Researcher: Which surface does this antibody Fv cover on the DUF5615 domain-containing protein from Cytophagia?

The target sequence is: MKLLLDENVDVRFKFRFENTIHEVFTVRDMEWNGIKNGKLLQLAAEKGFNAFLCVDKNLPYQQNLTTLALPVIVLNVHRNVLPSLKQLLPDLLVLLNQTLKNQVYIVG

The starting design is: VH: EVQLVESGGGLVKPGGSLKLSCAASGFTSDIVVMSWVRQTPEKRLEWVAMIYSVGGSIYYPDSVKGRFTISRDNAKNTLYLQMSSLRSEDTAMYYCARKDLSTNREYWGQGTLVTVSS VL: DIQMTQSPASQSASLGESVTITCLASQTVKYYIAWYQQKPGKSPQLLIYADDNLADGVPSRFSGSGSGTKFSFKISSLQAEDFVSYYCQQDYDDRLTFGGGTKLEIK

Predicted complex (target, then binder):
């Protein structure tokens, strides 16, 4: 999958997808900093992204959930730090092996 | 095999102009950051221009802003640095660098020498 | 600009020893720190990126750590080929700033 990582996620998590089939890019990599979340998801879908990964539990509720342009995966961690994010990686990879719908998924 | 080759360096008087080229070959990804980095005679490293392939955003440090222009020709797979109003402190080895944003692999050329002297 | 203060400027050590090089950022760069090796007459080579990730093909005797403003680079069990120059670099704000460099010399 081609995955878009929200700018607020610890950038080191991007590199924990080594040895997987997934390609991971950050919002910063695409120069989409500051783009509003609705437009951000639309741009990601147009550029061929398969899912958006974030830590902001409120971000999905800032969107119209009936018209999501892309699957949104919330990484449900107590702290937005690499050790916490790494603990979610096995369950995240299981989820990513499925065909995802344009809805909110919670890992953790 | 991936390769970056710089050219266009040489001797130039203060106030002069020079255009550097960086020919790229063998790359399979085009989601990249391309940059020019110089190394002074004192061995200090300084980036002088950066361009994102997606969106085309360009960044310069204040030391060269308004004097240097980065550009690219995608058909020729070539990155350029147009330098004008050159000063003695611009004397350096100029490297071209390319970072694959997917893998974070970086590739550097061999460098081209620019000498600014009266 | 974010200033990167690298220390020491030079360091002597013997084969098999360990050395640590430090960089201080004038403001937080979170984990956006890289470490480069430069051999004489060659371009810089990326060793470590995003604080603690080894670049492809880099031996495990090289390591990085730190966060925010304070970063360390360590070489364990020094080999003859390690006595060259090293630079830190921040990549937080699209204004890539390098440390002043450290020349590592054999005793």
């Amino acid at each position: 999958m081609k995955l878009l990582l929200d700018e607020n996620v610890d950038v080191r998590f991007k590199f924990r997808f080594e040895n997987t089939i997934h390609e991971v890019f950050t919002v910063r990599d695409m120069e989409w900093n500051g783009i509003k979340n609705g437009k951000l998801l639309q741009l990601a879908a147009e550029k061929g992204f398969n899912a958006f990964l974030c830590v902001d539990k409120n971000l999905p509720y800032q969107q119209n959930l009936t018209t999501l342009a892309l699957p949104v995966i919330v990484l449900n961690v107590h702290r937005n730090v690499l050790p916490s994010l790494k603990q979610l990686l096995p369950d995240l990879l299981v989820l990513l092996n499925q065909t995802l719908k344009n809805q909110v998924y919670i890992v953790g | 095999e991936v390769q970056l080759v710089e050219s266009g360096g040489g001797l130039v008087k203060p106030g002069g102009s020079l255009k550097l080229s960086c020919a790229a070959s063998g790359f399979t990804s085009d989601i990249v950051v391309m940059s020019w980095v110089r190394q002074t005679p004192e061995k200090r490293l300084e980036w002088v221009a950066m361009i994102y392939s997606v969106g085309g955003s360009i960044y310069y440090p204040d030391s060269v802003k308004g004097r240097f222009t980065i550009s690219r020709d995608n058909a020729k797979n070539t990155l350029y640095l147009q330098m004008s109003s050159l000063r003695s402190e611009d004397t350096a080895m100029y490297y071209c660098a390319r970072k694959d944003l997917s893998t974070n692999r970086e590739y550097w050329g061999q460098g081209t020498l620019v000498t600014v002297s009266s | 600009d974010i200033q990167m203060t690298q220390s020491p400027a030079s360091q002597s050590a013997s084969l098999g020893e360990s050395v640590t090089i430090t960089c201080l950022a004038s403001q937080t760069v979170k984990y956006y720190i890289a470490w480069y090796q430069q051999k004489p007459g060659k371009s810089p080579q990326l060793l470590i990126y995003a604080d603690d990730n080894l670049a492809d093909g880099v031996p495990s005797r090289f390591s990085g750590s730190g966060s925010g403003t304070k970063f360390s680079f360590k070489i364990s069990s020094l080999q003859a080929e390690d006595f060259v120059s090293y630079y830190c670099q921040q990549d937080y704000d699209d204004r890539l700033t390098f440390g002043g460099g450290t020349k590592l010399e054999i005793k």

Modeller: It covers helical residues from V11 to R16 and from R28 to M30, plus F25 on a strand and E31 in a loop. Numbering runs sequentially along each chain, without an antibody scheme. All structures and binding changes here are computed, not measured.

Researcher: The first trial is light-chain A to P at position 50. What happens?

Modeller: It is predicted to destabilize the complex, so the starting design remains the parent sequence, the best so far on which edits are made. Light-chain A50 in CDR-L2 rests against target F15, whereas the proline variant cannot be placed reliably. Proline's rigid ring may distort this loop.

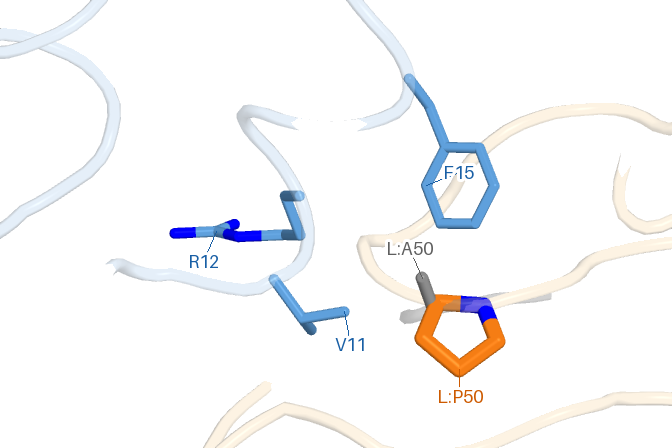
Light-chain A to P at position 50 is overlaid on the parent pose near target V11, R12 and F15, with the old side chain gray, the new orange and the target blue. Dashes in these pictures mark polar contacts in a single prediction; the text counts only contacts that most of the models share.

Researcher: What about light-chain D to N at position 94?

Modeller: This edit is predicted to stabilize the complex and joins the parent sequence. In CDR-L3, the aspartate forms a salt bridge with target R28, while the neutral asparagine only grazes it. The contacts do not explain the gain.

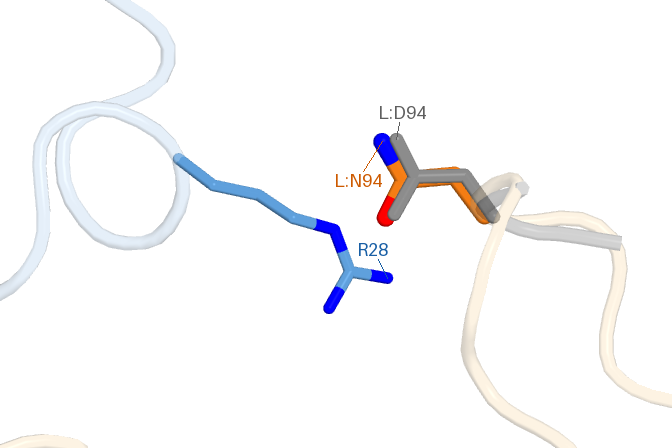
Light-chain D to N at position 94 is shown with target R28.

Researcher: And heavy-chain S to Y at position 102?

Modeller: Predicted stability is about the same, so serine stays. This CDR-H3 residue lies against target F25, and the larger tyrosine also reaches E23. Elsewhere, target E31 gains backbone hydrogen bonds with heavy-chain G55 and S57 but loses its bond to heavy-chain Y59. The extra reach brings no clear benefit.

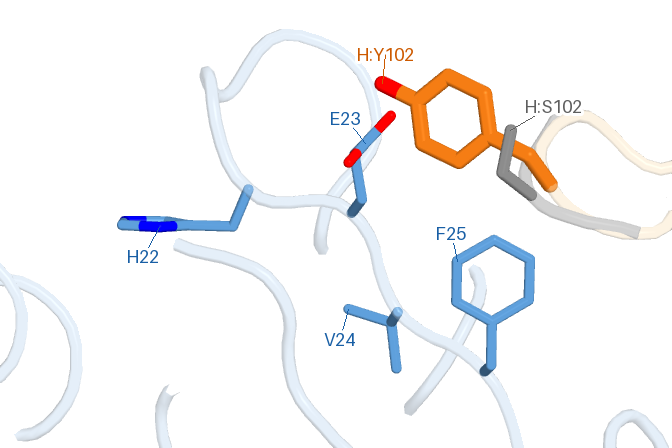
Heavy-chain S to Y at position 102 appears beside target E23 and F25.

Researcher: How does heavy-chain L to E at position 101 fare?

Modeller: It is predicted to destabilize the complex greatly and is dropped. The CDR-H3 leucine makes a backbone hydrogen bond to target K14 and nestles against F25 and D29. With glutamate, no dependable binding arrangement emerges. Plausibly, it sacrifices nonpolar contact while bringing a negative charge near target D29.

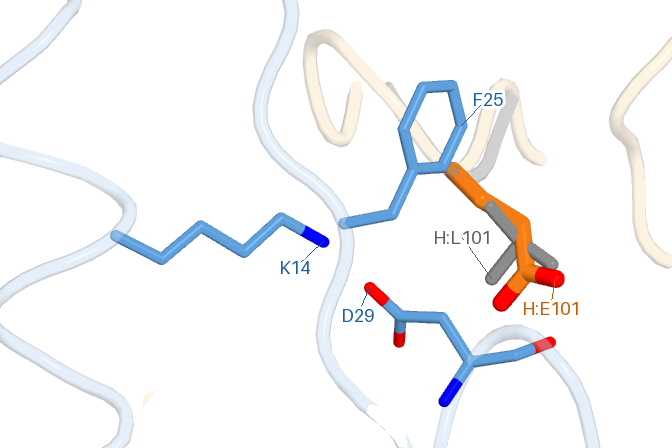
Heavy-chain L to E at position 101 is drawn with target K14, F25 and D29.

Researcher: Suppose heavy-chain S to R at position 57 comes with light-chain Y to I at position 32, Y to L at position 49 and D to N at position 93.

Modeller: Together they are predicted to destabilize the complex sharply, and the set is discarded. In the parent, heavy-chain S57 hydrogen-bonds to target E31. Light-chain Y32 meets target V11 and R28, light-chain Y49 contacts target F15 and hydrogen-bonds to E18, and light-chain D93 skims target R28. The variant's placement is uncertain. Losing the aromatic rings may matter, but no single edit can be blamed.

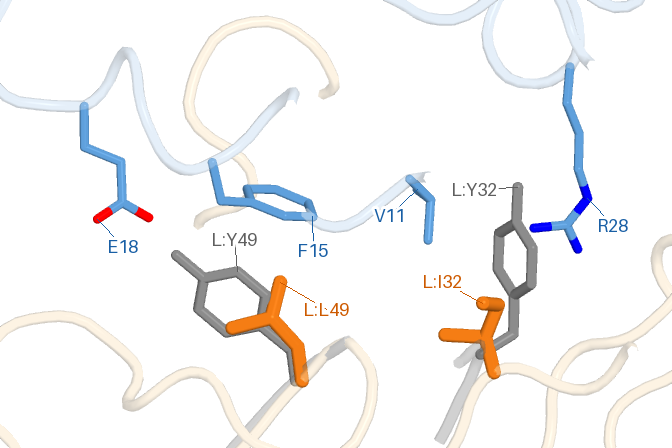
Light-chain Y to I at position 32 and Y to L at position 49 are overlaid on the parent pose near target V11, F15, E18 and R28.

Researcher: What does light-chain I to L at position 33 do?

Modeller: It leaves predicted stability essentially unchanged and is not kept. Neither isomer makes lasting target contact from this CDR-L1 site. Other contacts shift, perhaps offsetting each other: light-chain N94 gains a hydrogen bond to target R28, while light-chain Y31 and D51 lose polar links to target R12.

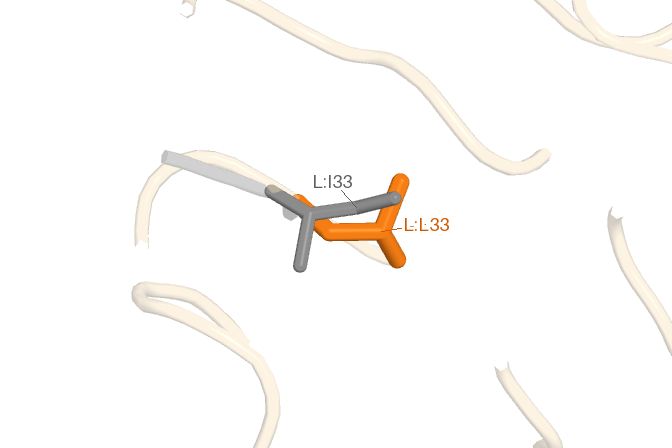
Light-chain I to L at position 33 has no target residue close enough to draw.

Researcher: And light-chain Y to G at position 92?

Modeller: Little change is predicted, so the parent sequence stands. The CDR-L3 tyrosine has a backbone hydrogen bond to target R28, while glycine makes no persistent contact. Light-chain Y31 also shifts from target D10 and R12 to V11. The ring at light-chain position 92 appears dispensable.

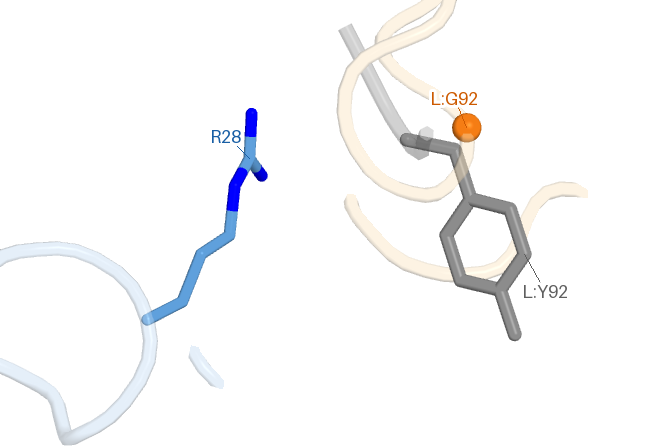
Light-chain Y to G at position 92 is shown near target R28.

Researcher: What comes of heavy-chain G to L at position 55?

Modeller: That is predicted to stabilize the complex greatly, giving a new parent sequence. Glycine in CDR-H2 hardly reaches target E31, but leucine lies against it and makes a backbone hydrogen bond. Heavy-chain V54 and S57 gain backbone bonds to the same glutamate, and heavy-chain S102 bonds to target E23. Heavy-chain Y59 lets go of target E31, and light-chain Y32 of target R28. Leucine may settle a flexible loop into a shape that cradles the glutamate.

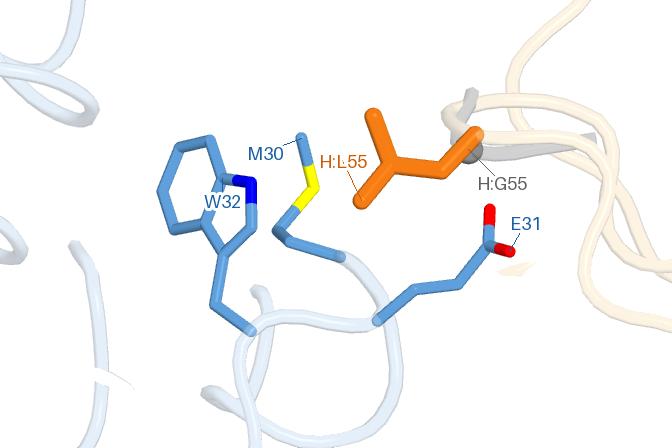
Heavy-chain G to L at position 55 appears with target M30, E31 and W32.

Researcher: At that same site, what about heavy-chain L to K at position 55?

Modeller: Lysine is predicted to destabilize the complex severely, so leucine stays. It still touches target E31 and hydrogen-bonds to its backbone, but the bonds just gained by heavy-chain V54, S57 and S102 disappear, and the older contacts return. Loop shape seems to matter more here than offering the glutamate an opposite charge.

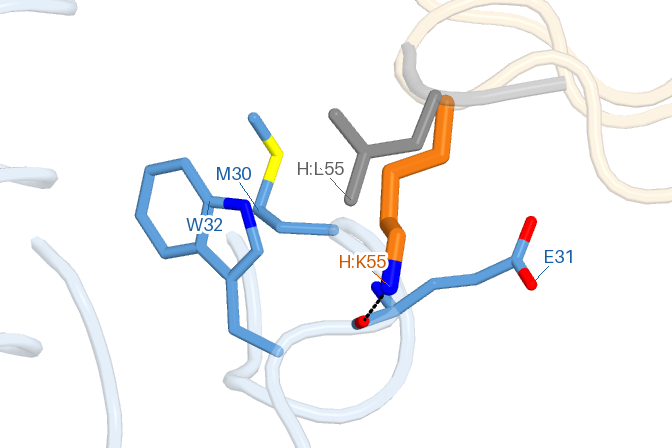
Heavy-chain L to K at position 55 appears with target M30, E31 and W32.

Researcher: How about light-chain D to L at position 91?

Modeller: A large destabilization is predicted, and aspartate is retained. From CDR-L3, it holds target R28 through a salt bridge and a backbone hydrogen bond. Leucine keeps neither, and light-chain N94 also loses its hydrogen bond to that arginine. A nonpolar side chain probably leaves the positive charge poorly satisfied.

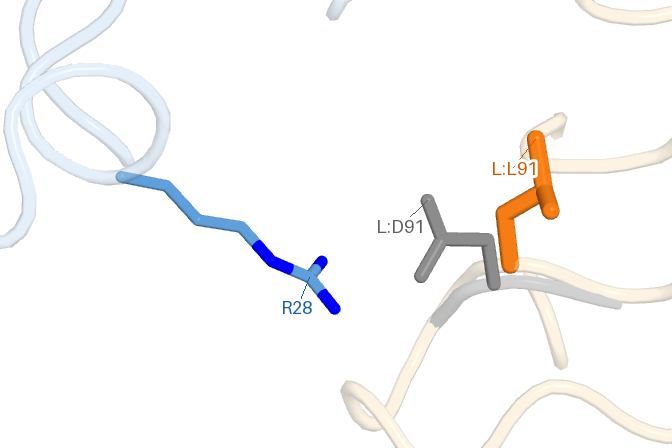
Light-chain D to L at position 91 is drawn with target R28.

Researcher: What follows from heavy-chain S to K at position 102?

Modeller: The complex is predicted to be about as stable, so the parent sequence holds. Lysine keeps the contact with target F25 and replaces serine's hydrogen bond to E23 with a salt bridge. Losses may offset this: heavy-chain L101 leaves target F25, and light-chain N94 stops bonding to target R28.

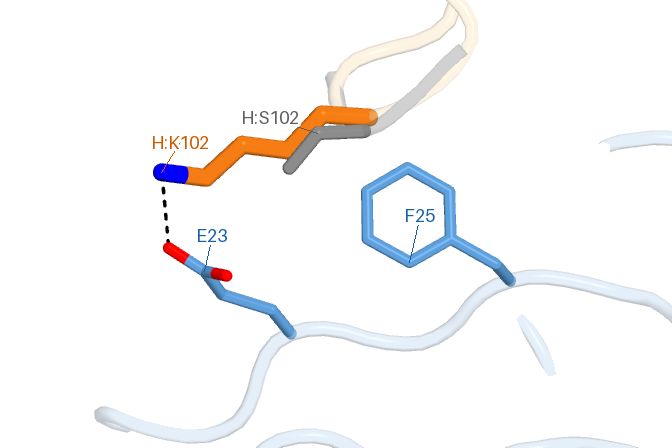
Heavy-chain S to K at position 102 is shown beside target E23 and F25.

Researcher: And light-chain D to N at position 93, by itself?

Modeller: It is predicted to be roughly neutral and is not adopted. Either residue only brushes target R28 from CDR-L3, which suggests that this charge matters little. The arginine regains contact with light-chain Y32 but loses its bond to light-chain N94.

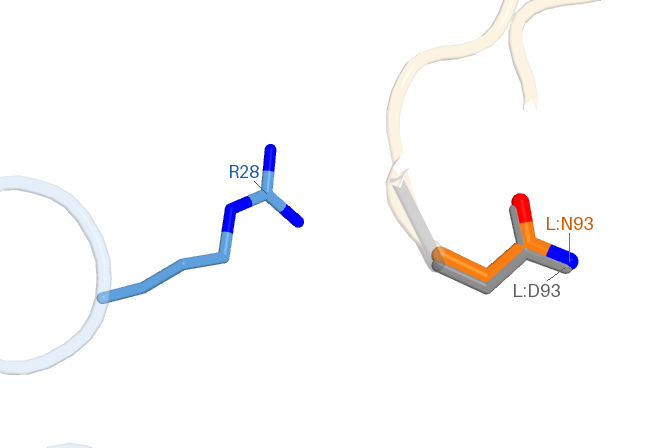
Light-chain D to N at position 93 appears near target R28.

Researcher: Another trial combines heavy-chain G to K at position 56 with light-chain Y to F at position 32, N to Q at position 53 and D to Y at position 93. What is the result?

Modeller: The combination is predicted to destabilize the complex greatly, and none of it carries forward. Beforehand, heavy-chain G56 makes a backbone hydrogen bond to target E31. Light-chain Y32 touches target V11, light-chain N53 meets target F15 and bonds to R16, and light-chain D93 grazes target R28. The variant has no trustworthy placement. Disturbing the loop around target E31 is one possible cause, but the edits cannot be separated.

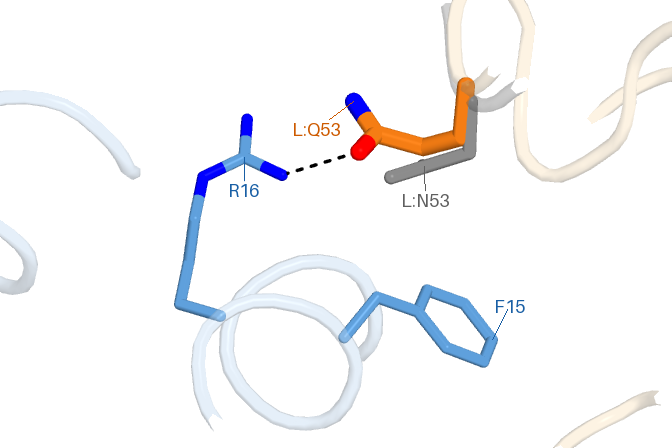
Light-chain N to Q at position 53 is drawn with target F15 and R16.

Researcher: What about light-chain D to E at position 52?

Modeller: Predicted stability hardly moves, and aspartate stays. Both acids form a salt bridge from CDR-L2 to target R16, so the pairing apparently tolerates the extra length.

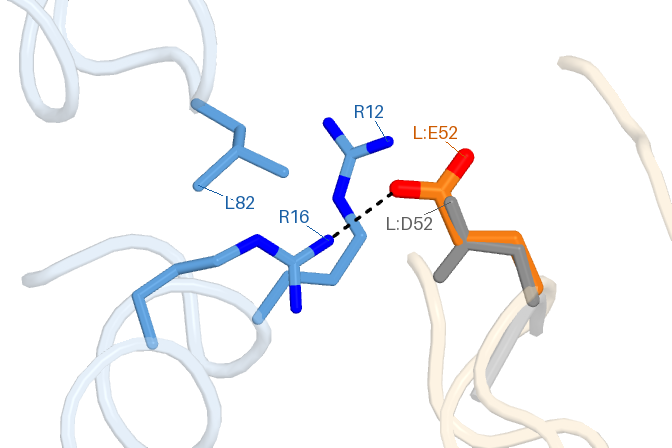
Light-chain D to E at position 52 is shown with target R12, R16 and L82.

Researcher: Now take heavy-chain Y to R at position 52 and S to K at position 102, with light-chain Y to G at position 92 and D to N at position 93.

Modeller: This set is predicted to stabilize the complex and enters the parent sequence. Heavy-chain K102 forms a salt bridge with target E23 in place of a hydrogen bond. Heavy-chain R52 still touches target E31, but trades tyrosine's hydrogen bond to target R28 for a normally unfavorable approach of like charges. Light-chain positions 92 and 93 disengage from that arginine, while heavy-chain I31 gains target M30 and light-chain Y31 gains target V11.

The contacts do not clearly explain the improvement. Heavy-chain R52 is never tested alone, and the other edits are individually about neutral, so the credit belongs to the combination.

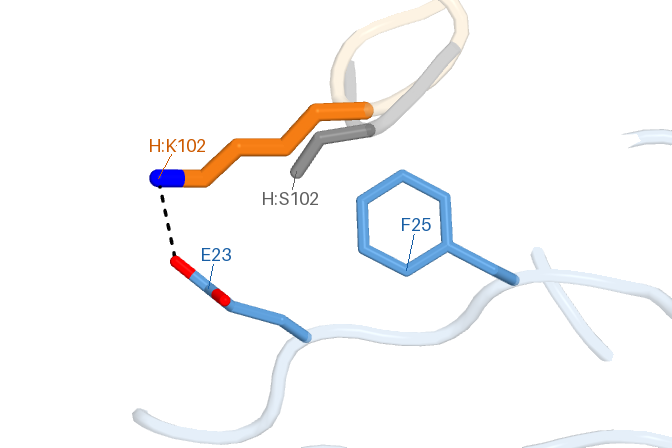
Heavy-chain S to K at position 102 is drawn with target E23 and F25.

Researcher: What happens with heavy-chain S to I at position 53, K to R at position 102 and N to G at position 104, plus light-chain Y to F at position 49?

Modeller: They are predicted to destabilize the complex and are left out. Heavy-chain R102 still meets target E23 and F25 but lacks the salt bridge, and heavy-chain G104 gives up most of asparagine's contact with target F15. Light-chain F49, in the framework, stays against that ring. Heavy-chain position 53 remains marginal to target E31, while heavy-chain V54 and S57 lose their backbone bonds to it. These losses may outweigh gains such as a salt bridge from heavy-chain R105 to target E18, though no edit is isolated.

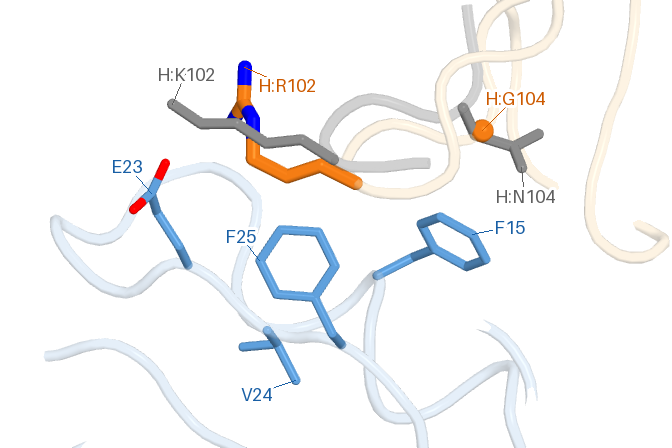
Heavy-chain K to R at position 102 and N to G at position 104 appear with target F15, E23 and F25.

Researcher: Which design is best overall?

Modeller: It carries heavy-chain R52, L55 and K102 with light-chain G92, N93 and N94. Its complex is predicted to be far more stable than the starting one, with a confidently modelled interface.

Its sequence is: VH: EVQLVESGGGLVKPGGSLKLSCAASGFTSDIVVMSWVRQTPEKRLEWVAMIRSVLGSIYYPDSVKGRFTISRDNAKNTLYLQMSSLRSEDTAMYYCARKDLKTNREYWGQGTLVTVSS VL: DIQMTQSPASQSASLGESVTITCLASQTVKYYIAWYQQKPGKSPQLLIYADDNLADGVPSRFSGSGSGTKFSFKISSLQAEDFVSYYCQQDGNNRLTFGGGTKLEIK

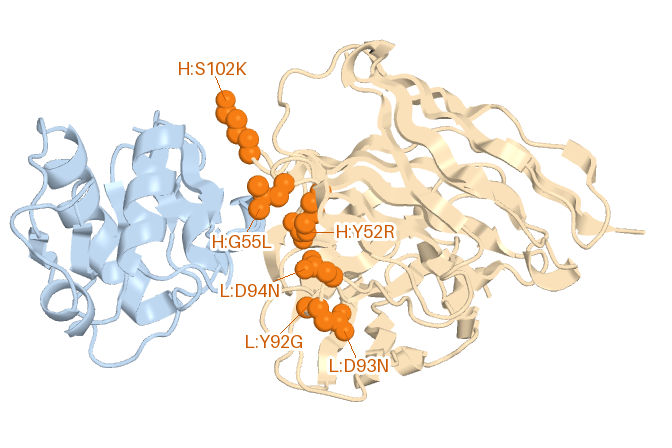
The whole final complex shows the target in pale blue, the binder in pale orange and side chains differing from the start as orange spheres.

Researcher: What does this target want from a binder?

Modeller: The predictions favor a CDR-H2 loop that holds target E31 through backbone hydrogen bonds from heavy-chain positions 54 to 57, with leucine at 55. They also favor leucine at heavy-chain 101 beside target D29, and aspartate at light-chain 91 for target R28. More acid near that arginine is not necessarily better, since light-chain 94 prefers asparagine. Target F15 is covered by small light-chain A50, aromatic light-chain Y49 and heavy-chain N104, although only the alanine is tested alone. Heavy-chain 102 accepts serine, tyrosine or lysine, and light-chain 92 and 93 tolerate some change.

The substitutions to avoid, on these predictions, are lysine at heavy-chain 55, glutamate at heavy-chain 101, proline at light-chain 50 and leucine at light-chain 91.